The target was single-stranded DNA-binding protein from Sphingobacterium.

Target sequence: MQHLTARVTQDARVKTFENGRSVVNFKVVKNRYYKNKEGKRIEQAEFFQCSYWRTAKIAPYITKGQVVELLGEPSADCYIGIDGKPVPVMRLKVNEIIFHSAQKKAEEKSTDNTNKNTAESSDDLPF

Starting nanobody sequence: QVQLQESGGGLVQAGGSLRLSCAASGNSISNLSIGWYRQAPGKEREFVAAIFRNGYIKYADSVKGRFTISRDNAKNTVYLQMNSLKPEDTAVYYCASIYDDYWGQGTQVTVSS

A model of the two together, with the target as the first chain:
């Protein structure tokens, strides 16, 4: 069981099978860093091909740029590309997905400067 | 077992407002992530708005700036305030627990020109 926080790279796509079962497919990127032997910070992007089987109701919320927290079962895969070379794939079968409210939005009807005095964890409108 | 009950639908003129309610029983609304969906005649059900347990809020592009979702934990209810209504907003509106199979029964919203 792996836990990671990552950013969605493209909108999710739903595939529905003949038996009525659906899968929500999406791709995420995780940026990580490490210091090399010279102490220099090196950043790397890691891509995961994700699948979510619990409900298709979640698909509209998995959109490009969305930050998600994922708990799932990782696997490695490989396929042969058009040029005949192997292409590695990092896969994640997602058990749980959590959407982060890093960007809390009050929609257009409110211009109440919400971020200053309403910084507490209010679930209500940011008036 | 969670039950969801919609209310607040009705007939309204274009430009008008309605507030829909989604009352939960069998669990606290603070433990649920609630989404509003709608289905117009002859169309597939579509997402409208959601409020997640952790406070994250998302709207469909077609309703941004006009609809506002909120949650009142004391009343165990999620609200959808719908302003500047258009005839294309006419649909049956459903609330649902996003991560589970729980749906409300639906409430009709009709926007006349």
């Amino acid at each position: 069981m792996q836990h990671l926080t990552a950013r969605v790279t493209q909108d999710a796509r739903v595939k529905t099978f003949e038996n009525g079962r659906s899968v929500v497919n999406f791709k995420v990127v995780k940026n990580r860093y490490y210091k090399n032997k010279e102490g220099k910070r090196i950043e790397q992007a890691e891509f995961f091909q994700c699948s979510y089987w619990r409900t298709a109701k979640i698909a509209p919320y998995i959109t490009k740029g969305q930050v998600v927290e994922l708990l799932g079962e990782p696997s490695a895969d490989c396929y042969i590309g058009i040029d005949g070379k192997p292409v590695p794939v990092m896969r994640l079968k997602v058990n749980e997905i959590i959407f982060h409210s890093a960007q809390k939005k009050a929609e257009e009807k409110s211009t109440d400067n919400t971020n200053k005095n309403t910084a507490e964890s209010s679930d209500d409108l940011p008036f | 077992q969670v039950q969801l009950q919609e209310s607040g639908g009705g007939l309204v003129q274009a430009g008008g407002s309605l507030r829909l309610s989604c009352a939960a029983s069998g669990n606290s609304i603070s433990n649920l992530s609630i989404g509003w969906y709608r289905q117009a005649p002859g169309k597939e059900r579509e997402f409208v708005a959601a409020i997640f347990r952790n406070g994250y809020i998302k709207y469909a592009d077609s309703v941004k700036g006009r609809f506002t979702i909120s949650r009142d934990n004391a009343k165990n209810t999620v609200y959808l305030q719908m302003n500047s209504l258009k005839p294309e907003d006419t649909a049956v509106y459903y609330c649902a627990s996003i991560y589970d199979d729980y749906w409300g029964q639906g409430t009709q919203v009709t926007v006349s020109s």

All structures and outcomes were computed predictions, not experimental measurements.

## Trial 1

The starting design, the first incumbent, received N31S, K58V and Y99F. Binder Asn31 had no stable contact, Lys58 touched target Tyr61 and hydrogen-bonded to Thr63, and binder Tyr99 met target Arg54, Ile58 and Ile97. The variant was predicted to bind less tightly than the incumbent. It could not be placed reliably; losing the lysine's contacts was one possible cause.

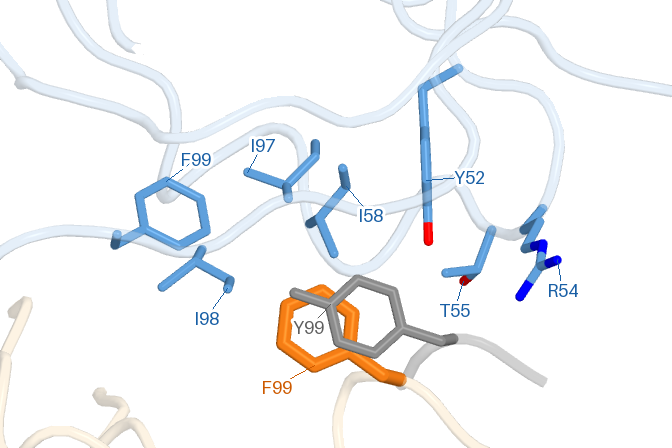
Y99F near target Arg54, Ile58 and Ile97, with the old side chain gray, the new one orange and target residues blue. Only one of the repeated predictions is pictured each time, with dashes for its possible hydrogen bonds; only those that persist from model to model count as bonds in the text.

## Trial 2

Y56R and K58T replaced that lysine and binder Tyr56, which hydrogen-bonded to target Gln66 and lay against Phe99, His100 and Ser101. Their predicted effect was to weaken binding. No dependable pose emerged, perhaps because an aromatic contact and the lysine's reach were lost together.

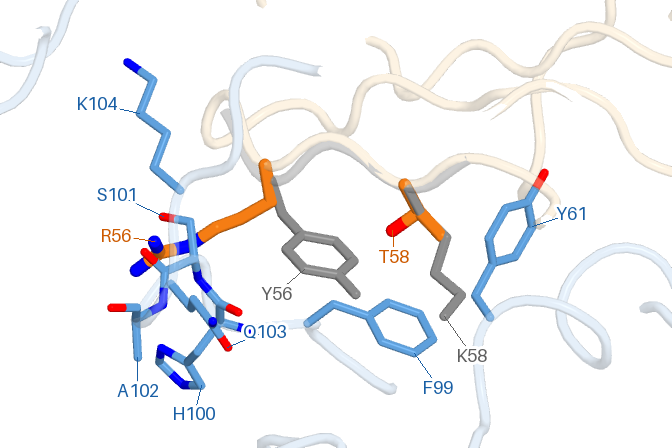
Y56R and K58T, overlaid on the incumbent's pose, near target Tyr61, Phe99 and His100.

## Trial 3

G55Y, Y56F and Y99F altered binder Gly55, which grazed target Ser101, and removed the hydroxyls of binder Tyr56 and Tyr99. The variant was expected to bind about as tightly and was not retained. In a shifted pose, binder Tyr55 found no steady partner, Phe56 rested on the same target residues as before, and binder Phe99 met target Tyr52, Ile58 and Ile97. Packing may have offset the lost hydrogen bonds.

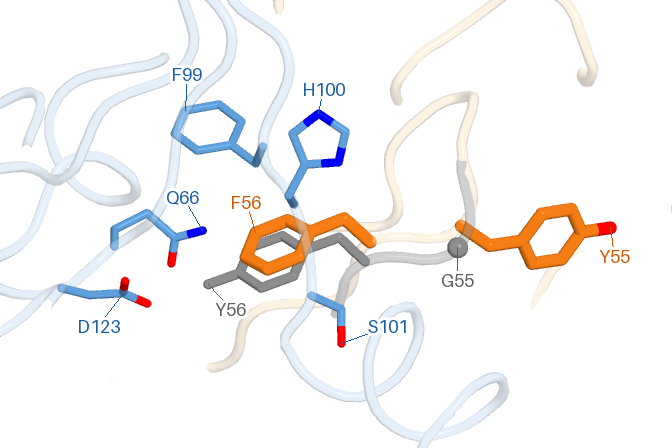
Y56F and G55Y near target Gln66, Phe99, His100 and Ser101.

## Trial 4

N54K replaced a CDR2 asparagine that hydrogen-bonded to the backbone of target Phe99. It rendered the binder less potent in predicted binding, and its placement became uncertain. A long, charged lysine probably could not reproduce the short amide's bonding geometry.

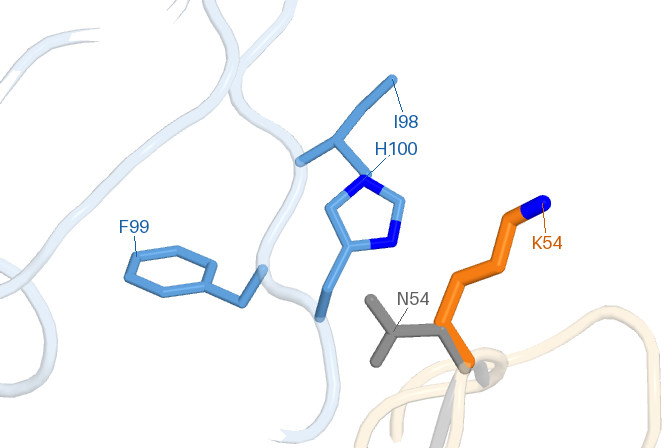
N54K beside target Ile98, Phe99 and His100.

## Trial 5

G55Y and Y99F were combined with S97Q, at a CDR3 serine whose backbone bonded to target Lys57. Computed binding stayed about level, and the incumbent remained. Binder Gln97 kept that bond, Asp100 gained links to target Thr55 and Lys57, and binder Tyr102 also bonded to that lysine. These gains may have been cancelled as binder Tyr56 left target His100 and Ser101, and binder Lys58 lost its bond to target Thr63, in a shifted pose.

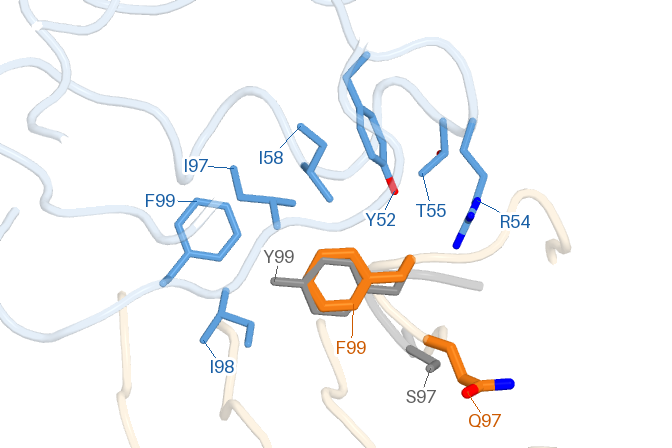
Y99F and S97Q near target Ile58, Ile97 and Phe99.

## Trial 6

G55Y and Y56F were joined by G35V, at a CDR1 glycine that skimmed target Tyr61. This variant was predicted to bind more tightly and became the incumbent. The pose moved: binder Phe52 reached target Ile58, while binder Tyr37 lost target Lys57 and Tyr61. Binder Val35 still made only marginal contact, so the benefit may have come from repositioning.

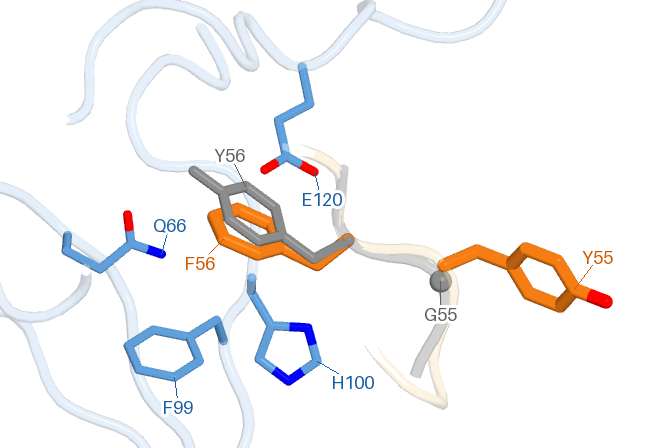
Y56F and G55Y near target Gln66, Phe99 and His100, with the earlier binder overlaid on the new pose.

## Trial 7

A50K, F52Q and N54W changed CDR2. The alanine had touched target Tyr61, the phenylalanine target Ile58, Tyr61 and Phe99, and the asparagine the target backbone. Together they greatly weakened modelled binding, leaving no credible pose. Polar groups against a hydrophobic surface, or crowding by tryptophan, could have been responsible.

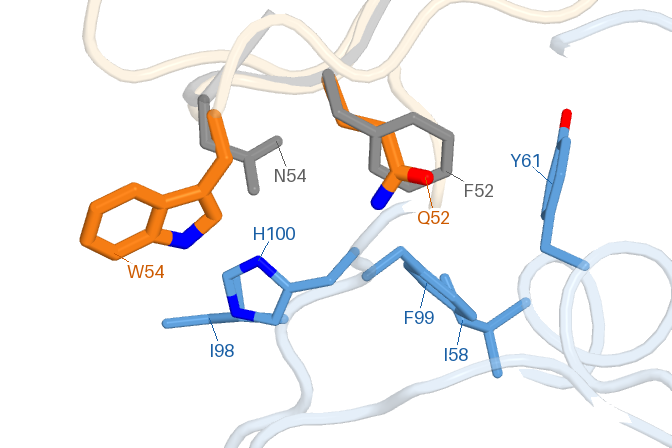
N54W and F52Q, overlaid on the incumbent's pose, near target Ile58, Tyr61 and Phe99.

## Trial 8

F56E replaced the ring lying against target Gln66, Phe99 and His100, and S97D the serine bonded to target Lys57. With both, the binder was expected to bind far less tightly. Its position was unresolved. Exchanging aromatic packing for a carboxylate, which is costly to bury, was a plausible cause, although the aspartate may have contributed.

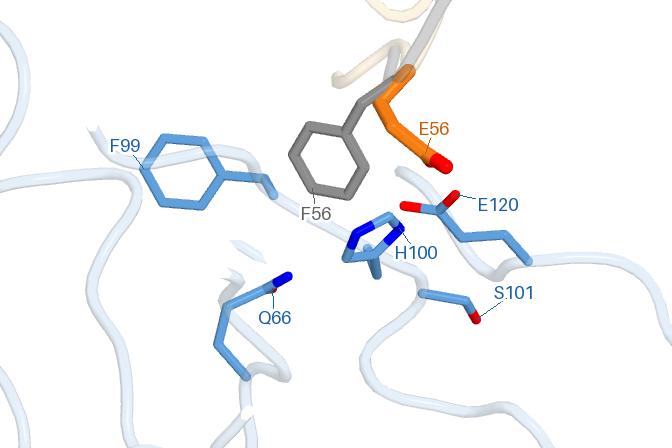
F56E, overlaid on the incumbent's pose, near target Gln66, Phe99 and His100.

## Trial 9

A50V and N54R enlarged the residues facing target Tyr61 and the target Phe99 backbone, respectively. They made the binder less potent in predicted binding, and no reliable pose was obtained. The result echoed N54K, though valine might also have crowded the target tyrosine.

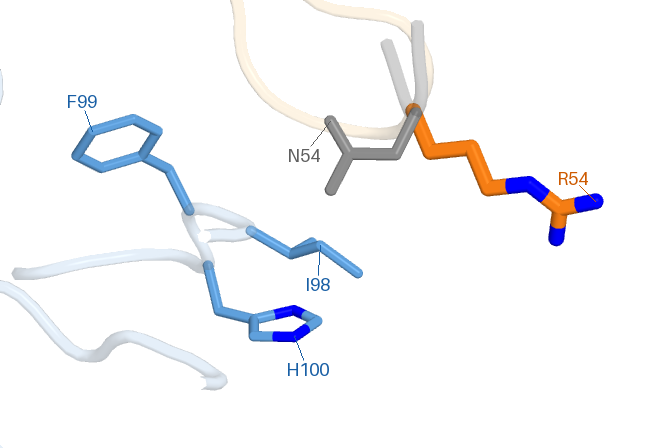
N54R, overlaid on the incumbent's pose, near target Ile98, Phe99 and His100.

## Trial 10

Y99F alone altered the CDR3 tyrosine that touched target Ile58 and hydrogen-bonded to the backbone of target Ile97. Predicted binding rose, and the substitution was carried forward. The phenylalanine kept a main-chain bond to target Arg54 and nestled against both isoleucines. A nonpolar ring apparently suited this patch, although earlier combinations containing it had shown no net gain.

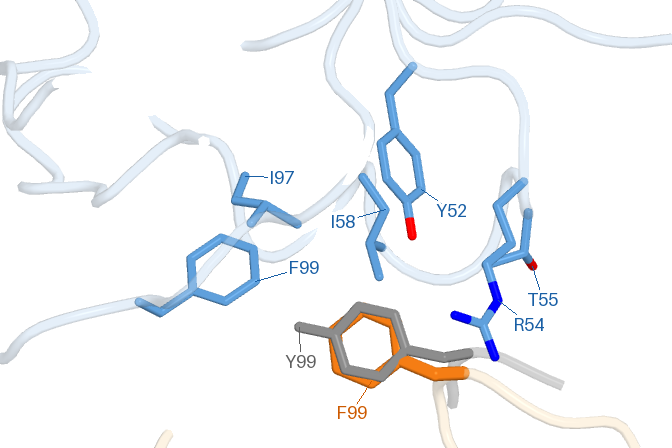
Y99F near target Arg54, Ile58 and Ile97.

## Trial 11

V35G and A50G removed side chains near target Tyr61, which the valine had brushed and the alanine had pressed against. The variant was predicted to bind more tightly and became the incumbent. Both glycines scarcely reached that ring, but binder Tyr37 regained its hydrogen bonds to target Lys57 and Tyr61. This design differed from the neutral trial 3 variant only by A50G, suggesting that extra room at binder position 50 helped.

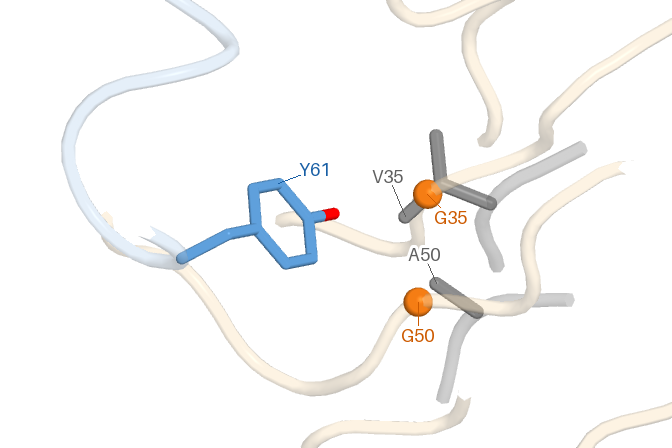
A50G and V35G beside target Tyr61.

## Trial 12

N31S, at a position without stable contact, accompanied the reversions G50A and F99Y, facing target Tyr61 and the isoleucine pair, respectively. Their computed effect was to weaken binding sharply. The restored residues resumed their former contacts, but binder Lys58 lost packing with target Thr63, and binder Ser97 its bond to target Lys57. Undoing two favorable changes was the likeliest explanation.

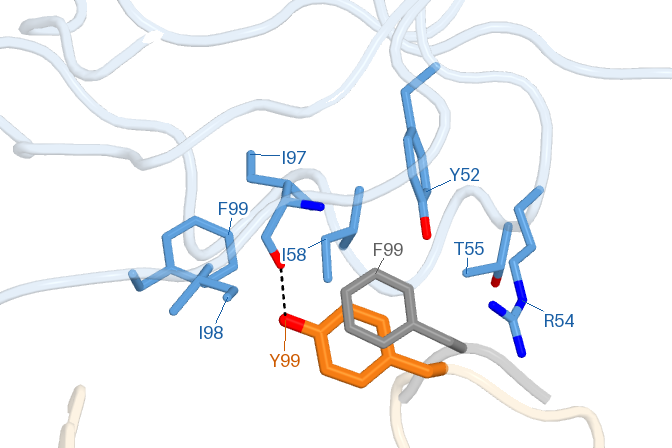
F99Y near target Arg54, Ile58 and Ile97.

## Trial 13

N31S and S97Q were combined with D101N, at a CDR3 aspartate that only grazed target Lys57. The binder was expected to bind more tightly, and all three were kept. Binder Asn101 hydrogen-bonded to target Thr55 and the Arg54 backbone, while binder Ser31 remained uninvolved. Binder Asp100 switched its salt bridge from target Arg54 to Lys57 and bonded to Thr55; the binder Tyr102 backbone also engaged that lysine. Similar gains had accompanied S97Q in trial 5, so glutamine may have reshaped the loop, but no substitution was isolated.

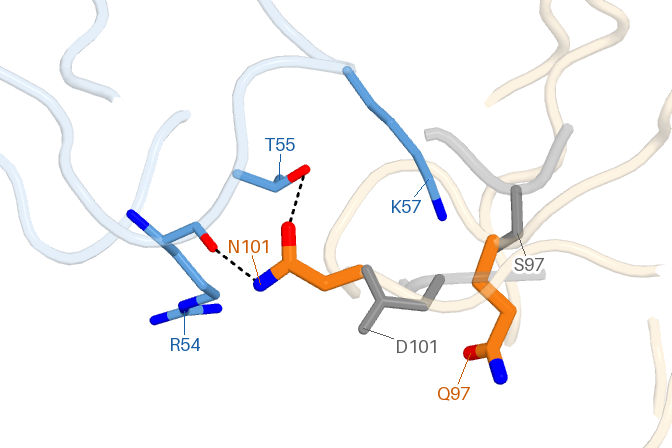
D101N and S97Q near target Arg54, Thr55 and Lys57.

## Trial 14

I57V changed a residue without lasting target contact, and I98S one that lay against target Ile58 and Tyr61. The pair rendered the binder much less potent in predicted binding, with no trustworthy pose. Loss of hydrophobic bulk at binder position 98 seemed a likelier cause than the conservative valine.

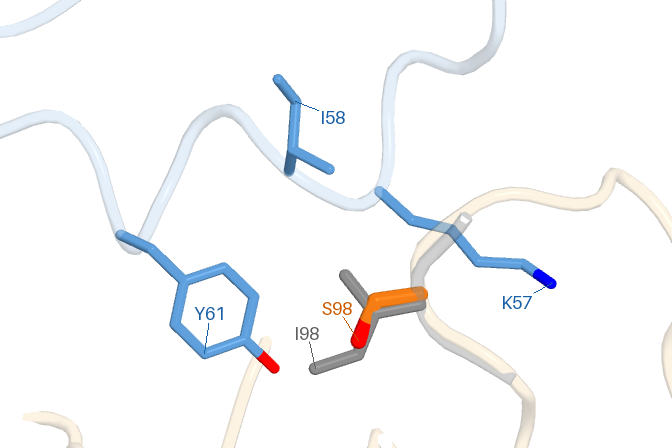
I98S, overlaid on the incumbent's pose, near target Lys57, Ile58 and Tyr61.

## Trial 15

I57T altered the same noncontacting isoleucine, and Y102L a tyrosine whose backbone bonded to target Lys57. Modelled binding dropped. Neither new residue held a contact, binder Asp100 lost its bond to target Thr55 and its salt bridge, and binder Tyr37 lost its bond to target Tyr61. The replaced ring may have supported the CDR3 conformation, although threonine could have acted indirectly.

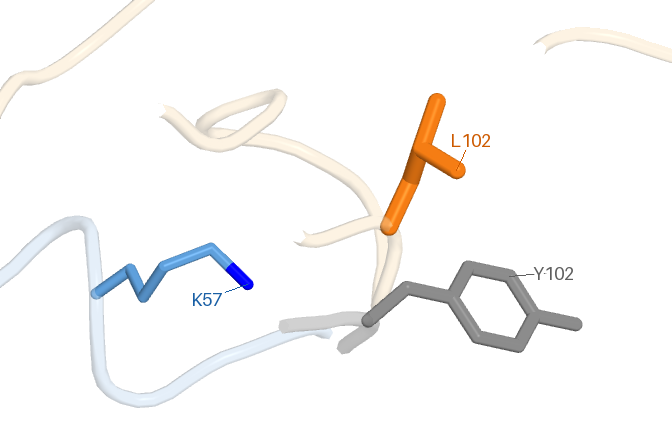
Y102L beside target Lys57.

## Trial 16

G50L, I57D and F99L replaced the glycine beside target Tyr61, the noncontacting isoleucine, and the ring on target Ile58 and Ile97. The variant was predicted to bind far less tightly than the incumbent and could not be positioned with confidence. Crowding at binder position 50 or loss of the ring may have contributed, as may the added charge.

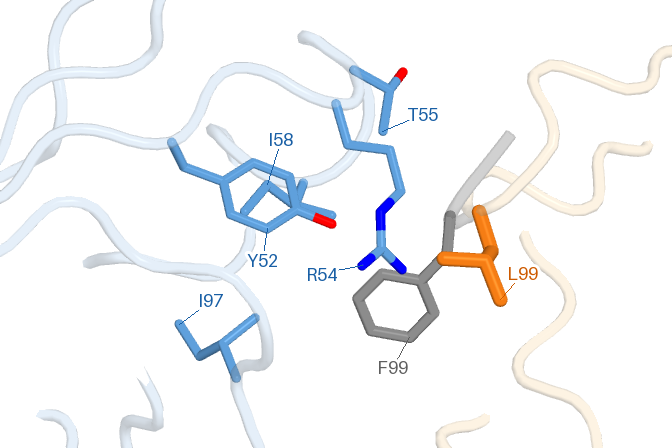
F99L, overlaid on the incumbent's pose, near target Tyr52, Ile58 and Ile97.

## Final design and target preferences

The trial 13 design was best overall and was predicted to bind far more tightly than the start. It carried N31S, A50G, G55Y, Y56F, S97Q, Y99F and D101N.

Final sequence: QVQLQESGGGLVQAGGSLRLSCAASGNSISSLSIGWYRQAPGKEREFVAGIFRNYFIKYADSVKGRFTISRDNAKNTVYLQMNSLKPEDTAVYYCAQIFDNYWGQGTQVTVSS

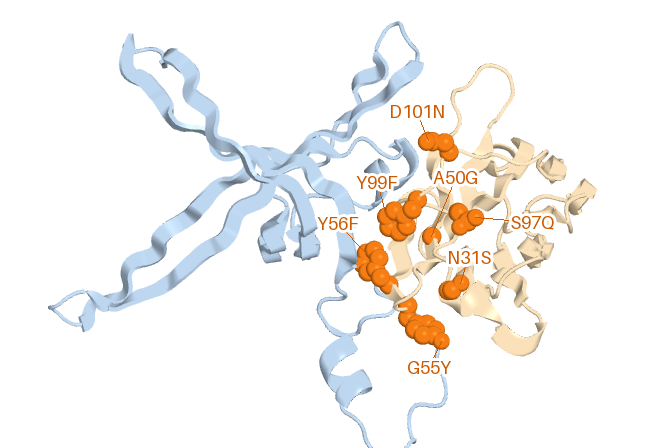
The final complex, with the target pale blue, the binder pale orange and side chains differing from the start as orange spheres.

The predictions favored hydrophobic cover for target Ile58, Pro60, Tyr61, Ile97 and Phe99, supplied by binder Phe47, Phe52, Phe56, Ile98 and Phe99. Beside target Tyr61, they favored glycine at binder position 50, with binder Tyr37 providing hydrogen bonds.

Polar contacts surrounded this patch. The short amide of binder Asn54 met the target Phe99 backbone, and binder Lys58 reached target Thr63. In CDR3, Gln97, Asp100, Asn101 and Tyr102 held target Arg54, Thr55 and Lys57 through main-chain bonds, a salt bridge and a neutral amide.

The predictions disfavored lysine at binder position 54. With less certainty, because substitutions came in groups, they also disfavored bulk at binder positions 50 and 54, polar replacements at 52 and 98, charge at 56, shorter side chains at 58, and leucine at 99 or 102.